# Side-chain variants of a minibinder against a bacterial decarboxylase

The target is bacterial 2-oxo-4-hydroxy-4-carboxy-5-ureidoimidazoline decarboxylase.

Target sequence: MKSPTELARASSEEYLKVFSNLYEHSPWFVEKSLDDVLADEKYNDLESFHQLLSSIMLHSDNDLQDSLIVAHPTLAGKKAQTNQLTDFSTTEQKSAGLSDCSDSEIRLFESLNEEYFSKFNFPFIMAVKEKNKTDIIASFKIRIGNSMADERSNALNEINKIAWLRIKEIYGI

Starting binder sequence: QRLTPAERRRRFLSQMKQVLIMVVLRVRGRRNRGMSPRETLERFNRELLPEALQDIRDIVEEYLQ

Predicted starting complex, target first:
């Protein structure tokens, strides 16, 4: 796989195709990064590339951030159960054991997701790679107690952790 | 484990509210990105509306069980 600047310089269309799914249904952040990545070979370093994307997203308008947040599927939700997740989301939830929930575990996650969404009006978002169901449940229980503002910040930070994990997946690291 | 009738009604309404909130915020995000009303409607019809309709059908189906 070509590095980000090498890929962008070879084909901007392929750059967008490869990276547009880093942010769930929200290609605009990667689209906005293109000129910066083209202009500076420092973005061949993957951590620098991720820092650029993270900065673009965190400094974007609140409506764009809200759209990004609500585009995420629920953990262990109906779409996971019916194979309606993106390839990234499927792999991520499977890694945490969410494809192997018992009926009681499914009902628990449905209840946690419903409680969270009722309080915050957005879905619970967590980078779940290398986590297990117990870790996820504990995180729900802690985060449900946060203020609206703190939890929105947590959701955005988790989205950027997910983007980093997806970059690592693309490059096999 | 079975929900009571009141719990079933509350869950049904909560799920419908979630779909509506997600649709509203997704459309607003695209408009704020500077997408024209025509482009926003085209992407809504192609991408968002089918997803939302499937979610609504699933919610109704669950409620009727």
């Amino acid at each position: 796989m070509k590095s980000p600047t090498e890929l962008a310089r070879a084909s901007s269309e392929e750059y967008l195709k490869v990276f547009s799914n880093l942010y769930e249904h929200s290609p605009w952040f990667v689209e906005k990064s293109l000129d910066d990545v083209l202009a500076d070979e420092k973005y061949n370093d993957l951590e620098s590339f991720h820092q650029l994307l993270s900065s673009i997203m965190l400094h974007s308008d609140n409506d764009l951030q809200d759209s990004l947040i609500v585009a995420h599927p629920t953990l262990a939700g109906k779409k996971a159960q019916t194979n309606q997740l993106t390839d990234f989301s499927t792999t991520e939830q499977k890694s945490a054991g969410l494809s192997d929930c018992s009926d009681s575990e499914i009902r628990l996650f449905e209840s946690l997701n419903e409680e969270y969404f009722s309080k915050f009006n957005f879905p619970f978002i967590m980078a779940v790679k290398e986590k297990n169901k117990t870790d996820i449940i504990a995180s729900f229980k802690i985060r449900i107690g946060n203020s609206m503002a703190d939890e929105r910040s947590n959701a955005l930070n988790e989205i950027n952790k997910i983007a980093w994990l997806r970059i690592k997946e693309i490059y096999g690291i | 484990q079975r929900l009571t009738p009141a719990e079933r009604r509350r869950r049904f309404l909560s799920q419908m509210k979630q779909v509506l909130i997600m649709v509203v915020l997704r459309v607003r995000g695209r408009r704020n990105r500077g997408m024209s009303p025509r482009e926003t409607l085209e992407r809504f019809n192609r991408e968002l509306l089918p997803e939302a309709l499937q979610d609504i059908r699933d919610i109704v189906e669950e409620y009727l069980q």

All structures and binding effects described here are predicted by computation, and none has been measured.

(1) The first candidate carries Lys17Arg + Arg33Ala in the binder's first helix. Lys17 only grazes target Asn121, while Arg33 rests against target Trp28 and Leu64 and forms a salt bridge with Glu31. The pair gives a far better predicted binder and becomes the baseline. Arg17 hydrogen-bonds to Asn121, which binder Ile21 no longer touches, and Ala33 retains only Trp28. The new bond or the smaller, helix-favoring alanine may be responsible, but their effects cannot be separated.

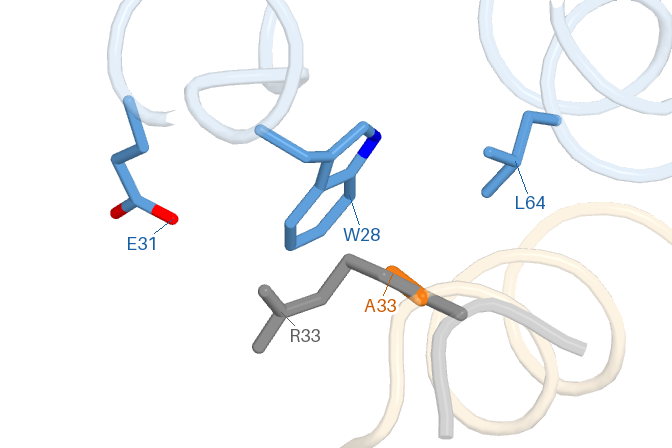
Arg33Ala beside target Trp28, Glu31 and Leu64, with the old side chain gray, the new one orange and target residues blue. In every panel, a dashed line is a polar contact in that particular model; a bond that most other predictions lack is treated as absent in the text.

(2) Arg11Asn + Gln18Arg alters two first-helix residues: Arg11 lightly contacts target Glu110 and Glu114, and Gln18 lies against target Phe117. This candidate is a poorer predicted binder than the baseline. Arg18 still meets Phe117, but Asn11 finds no lasting partner. Removing a positive charge near two glutamates may contribute, although either mutation could carry the cost.

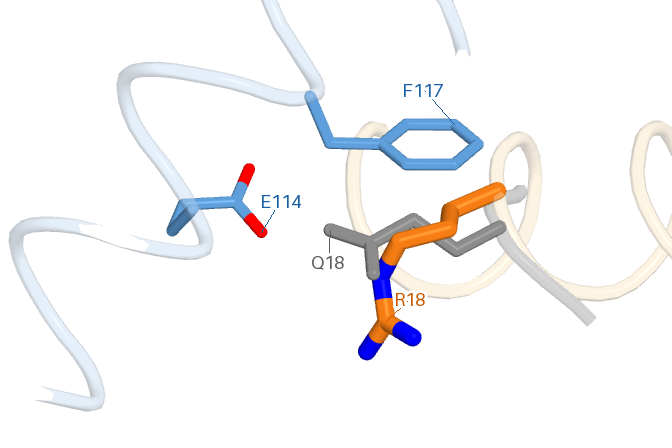
Gln18Arg with target Glu114 and Phe117.

(3) Asn32Asp, late in the first helix, replaces an amide that touches and hydrogen-bonds to target Asp63. The result is a poorer predicted binder. Asp32 stays against Asp63 without the hydrogen bond, and its carboxylate is probably repelled by both that residue and target Asp61.

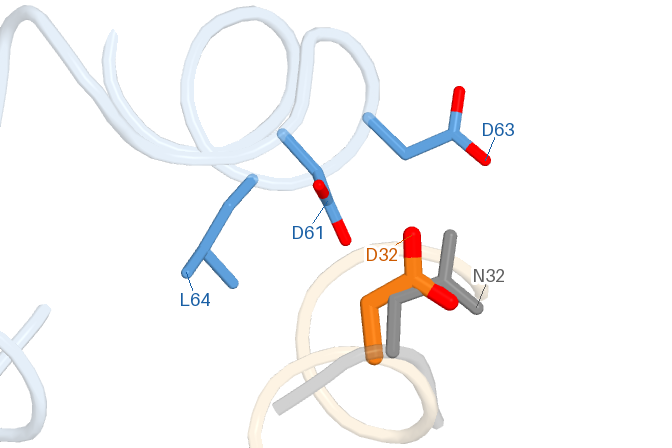
Asn32Asp with target Asp61, Asp63 and Leu64.

(4) Leu25Glu changes a first-helix leucine seated on Asp66 and Val70 of a target helix. The candidate is a far poorer predicted binder, with no reliable placement on the target. Glutamate plausibly sacrifices nonpolar contact with the valine while bringing negative charge up to the aspartate.

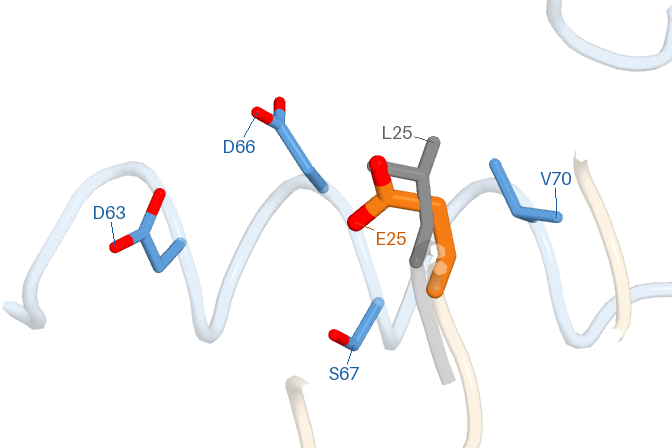
Leu25Glu with target Asp63, Asp66, Ser67 and Val70.

(5) In the binder's second helix, Asp55Ile replaces a salt-bridge partner of target Lys79. It yields a far poorer predicted binder whose bound arrangement is uncertain. Isoleucine cannot pair with lysine, which suggests that this charge interaction helps position the second helix.

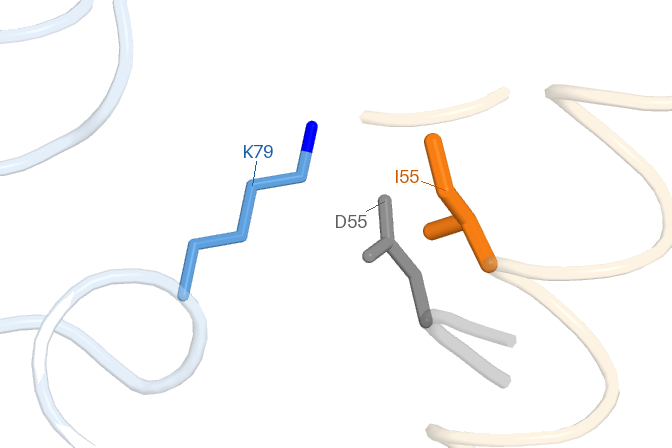
Asp55Ile with target Lys79.

(6) Gly29Leu adds a side chain where the first helix just brushes target Asp63, Leu64 and Ser67. This is a far poorer predicted binder, and no dependable complex emerges. Glycine probably lets the two helices approach closely, leaving too little room for leucine.

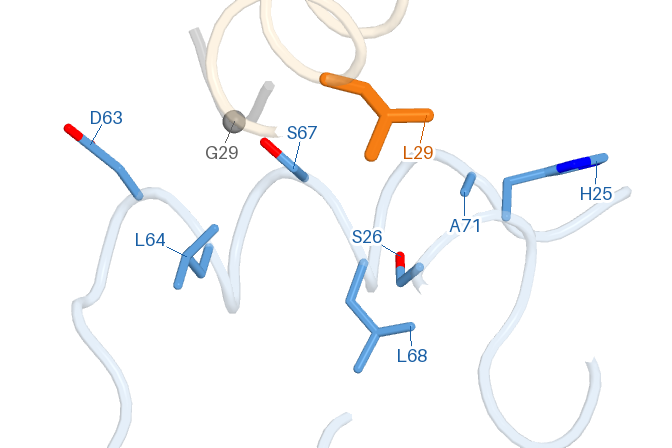
Gly29Leu amid target residues including Asp63, Leu64 and Ser67.

(7) Arg30Tyr exchanges a first-helix arginine that leans on target Trp28. The candidate is a better predicted binder and becomes the baseline. Tyr30 keeps that contact, binder Met35 and Arg43 now also reach Trp28, and binder Asn32 meets target Leu64. An aromatic ring may suit the indole better and help neighboring side chains gather around it.

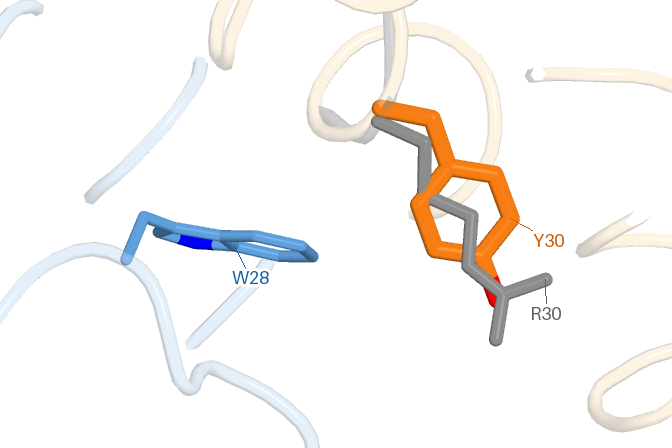
Arg30Tyr with target Trp28.

(8) Arg11Lys substitutes the first-helix arginine that, in the current baseline, forms a salt bridge with target Glu110. Predicted binding is essentially unchanged, and arginine is retained. Lysine makes the same bridge, so the charge seems to matter more than the group that carries it.

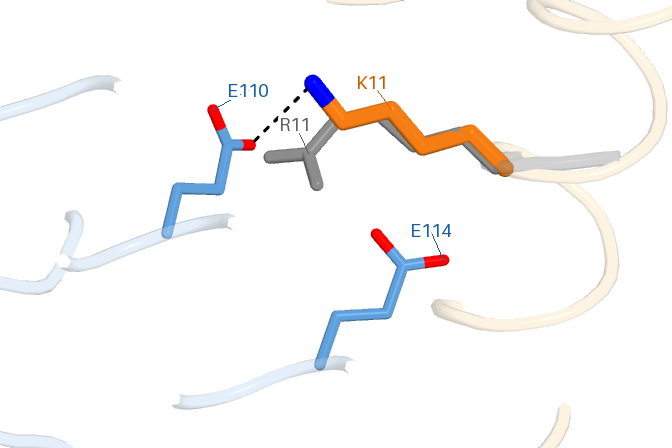
Arg11Lys with target Glu110 and Glu114.

(9) Gln18Tyr replaces a glutamine that now hydrogen-bonds to target Glu114 as well as touching Phe117. A poorer predicted binder results. Tyr18 contacts target Phe117 and Pro123, and binder Arg11 gains a salt bridge to Glu114, but the hydrogen bonds to Glu114 from binder positions 14 and 18 disappear. The added contacts apparently do not repay the loss of this polar network.

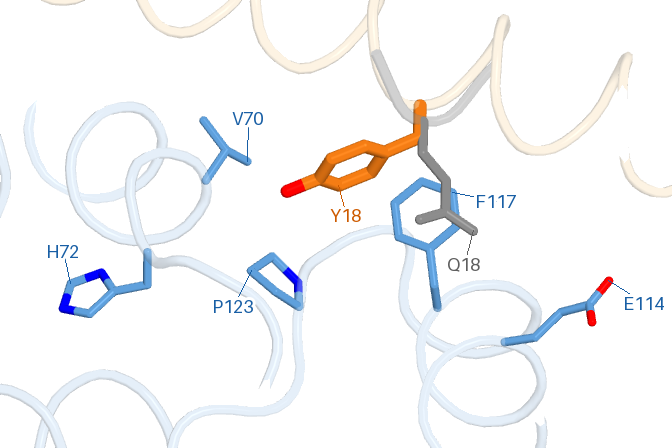
Gln18Tyr with target residues including Glu114, Phe117 and Pro123.

(10) Arg17Pro changes the first-helix residue that hydrogen-bonds to Asn121 in a target loop. The candidate is a far poorer predicted binder. Pro17 makes no persistent contact, and binder Gln18 loses its bond to target Glu114, although binder Arg11 gains a bridge there. Because proline lacks a backbone amide hydrogen, it probably disturbs the helix as well as removing a contact.

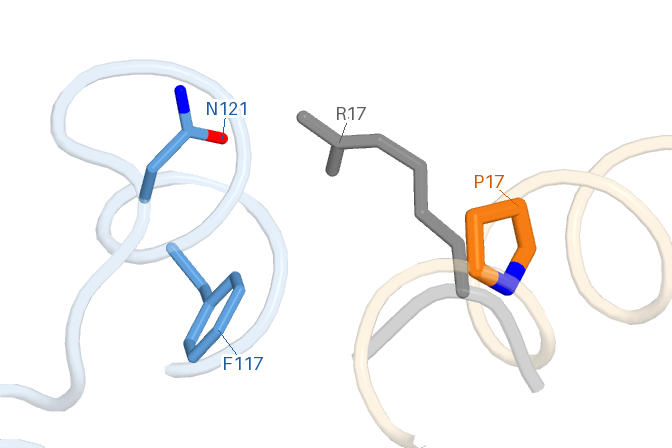
Arg17Pro with target Phe117 and Asn121.

(11) Met35Ile lies in the loop between the binder's helices, where methionine touches target Trp28. This makes a poorer predicted binder. Isoleucine still reaches Trp28, while the hydrogen bond from binder Glu47 to target His25 is lost. The branched side chain may fit the loop less easily than flexible methionine, though the contacts do not settle the cause.

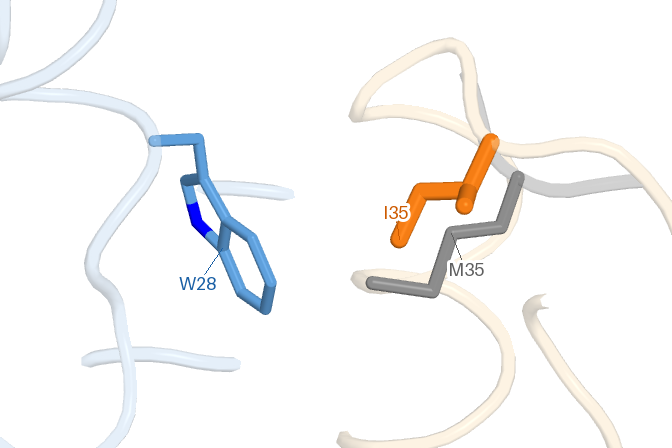
Met35Ile with target Trp28.

(12) Arg28Lys + Gly29Val alters first-helix neighbors: Arg28 forms a salt bridge with target Asp63, and Gly29 skims target Asp63, Leu64 and Ser67. The combination is a far poorer predicted binder that cannot be placed with confidence. Since lysine preserves the charge, crowding by valine is the likelier cause, in keeping with Gly29Leu, but neither mutation is isolated.

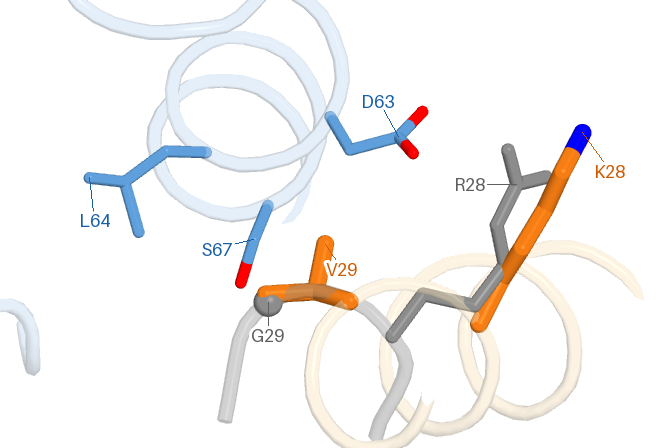
Arg28Lys + Gly29Val with target Asp63, Leu64 and Ser67.

(13) Gln18Lys + Arg26Glu replaces the glutamine at target Glu114 and Phe117, along with a first-helix arginine lying across target His25, Val70 and Ala71. The outcome is a far poorer predicted binder. Lys18 keeps only Phe117, and Glu26 only Val70. Elsewhere, binder Ser14, Asn32 and Arg43 lose contacts while Arg11 and Met22 gain some. Reduced packing at position 26 and lost hydrogen bonds to Glu114 may both contribute.

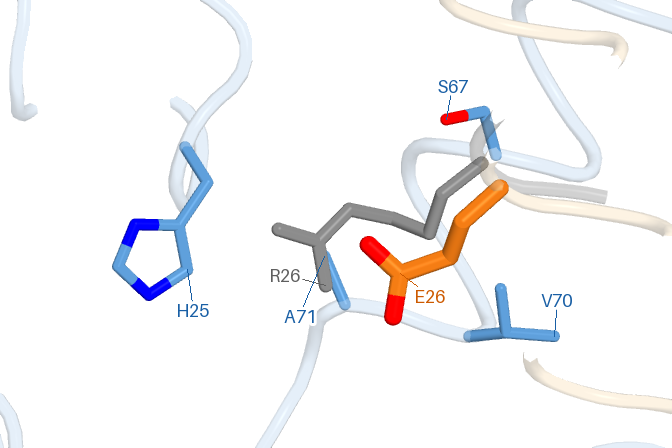
Arg26Glu with target His25, Ser67, Val70 and Ala71.

(14) Gln18Tyr + Arg26Asp varies the same residues, the first contacting target Glu114 and Phe117, the second target His25, Val70 and Ala71. This candidate is a far poorer predicted binder, lacking a well-defined binding mode. Gln18Tyr alone costs less, so Asp26 probably adds to the penalty, perhaps by being too short and polar to cover the surface that arginine spans.

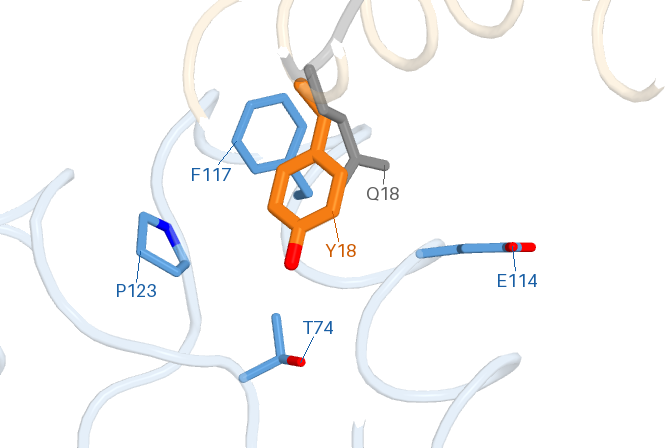
Gln18Tyr with target Thr74, Glu114, Phe117 and Pro123.

(15) Asn32Ala shortens a residue that now rests on target Asp63 and Leu64 without a hydrogen bond. It gives a better predicted binder and is carried into the baseline. Ala32 keeps Leu64 and binder Arg28 packs more closely against Asp63, although binder Glu47 loses its bond to target His25. Alanine thus outranks asparagine, which earlier outranks aspartate, suggesting that a small, uncharged, helix-favoring residue suits this acidic edge.

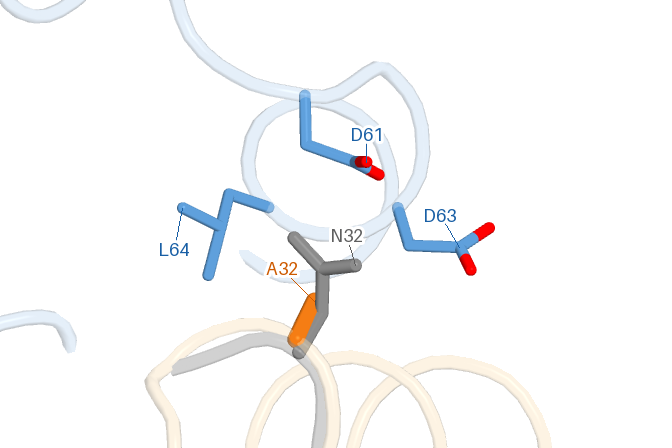
Asn32Ala with target Asp61, Asp63 and Leu64.

(16) Ser14Arg replaces a first-helix serine hydrogen-bonded to target Glu114. The candidate is a comparable predicted binder, so serine stays. Arg14 forms a salt bridge with Glu114 and binder Glu47 regains target His25, while binder Asp58 loses its hydrogen bond to target Gln84. These gains and losses may roughly cancel.

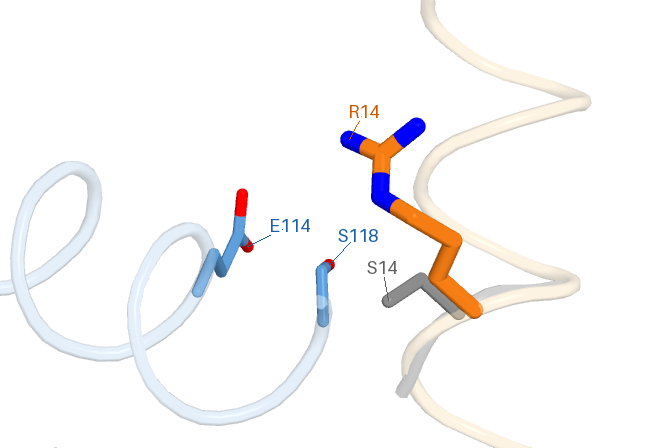
Ser14Arg with target Glu114 and Ser118.

(17) Arg28Ile exchanges an arginine that both lies against target Asp63 and pairs with its charge. Predicted binding is about level with the baseline, which is kept. Ile28 still touches Asp63, and binder Arg26 gains hydrogen bonds to target Ser26 and the backbone of target His25 and Ser67. These may offset the missing bridge and the lost contact between binder Leu25 and target Asp66.

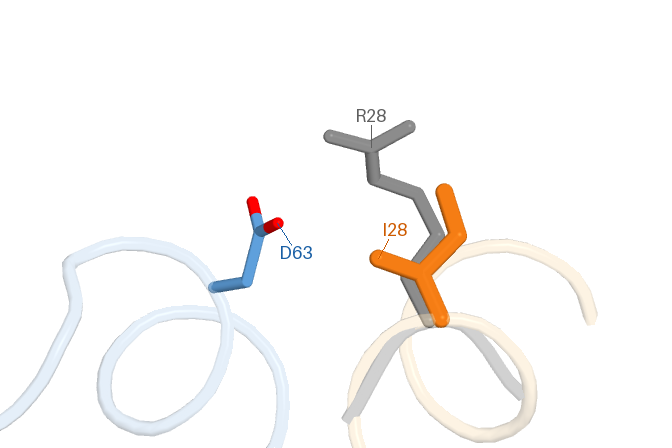
Arg28Ile with target Asp63.

The best design overall is candidate 15, which carries Lys17Arg + Arg30Tyr + Asn32Ala + Arg33Ala. It is a far better predicted binder than the starting design, and its interface is modelled with confidence.

Final binder sequence: QRLTPAERRRRFLSQMRQVLIMVVLRVRGYRAAGMSPRETLERFNRELLPEALQDIRDIVEEYLQ

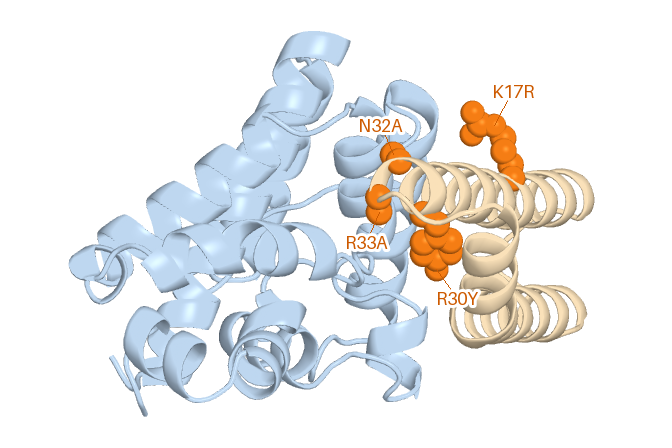
The whole final complex, with the target pale blue, the binder pale orange and side chains that differ from the start as orange spheres.

The predictions favor a binder whose first helix carries most of the interface. At its center, binder Met22, Leu25 and Arg26 cover target Val70, with a nonpolar side chain preferred at position 25, apparently a long one at 26, and glycine at nearby 29. Around target Trp28 and Leu64, they favor aromatic Tyr30, flexible Met35 and small Ala32 on the binder. Further along, binder Gln18 and Ile21 meet target Phe117, while binder Ser14 and Gln18 donate hydrogen bonds to target Glu114. Binder Arg17, bonded to target Asn121, and Ala33 are favored as a pair. On the second helix, acidic Asp55 is preferred opposite target Lys79.

Lysine at binder position 11, arginine at 14 and isoleucine at 28 are each tolerated without predicted gain. The predictions disfavor acidic residues at 25 and 32, and probably 26, along with bulk at 29, proline at 17, isoleucine at 35 or 55, and the tested replacements of Gln18, of which only tyrosine is examined alone.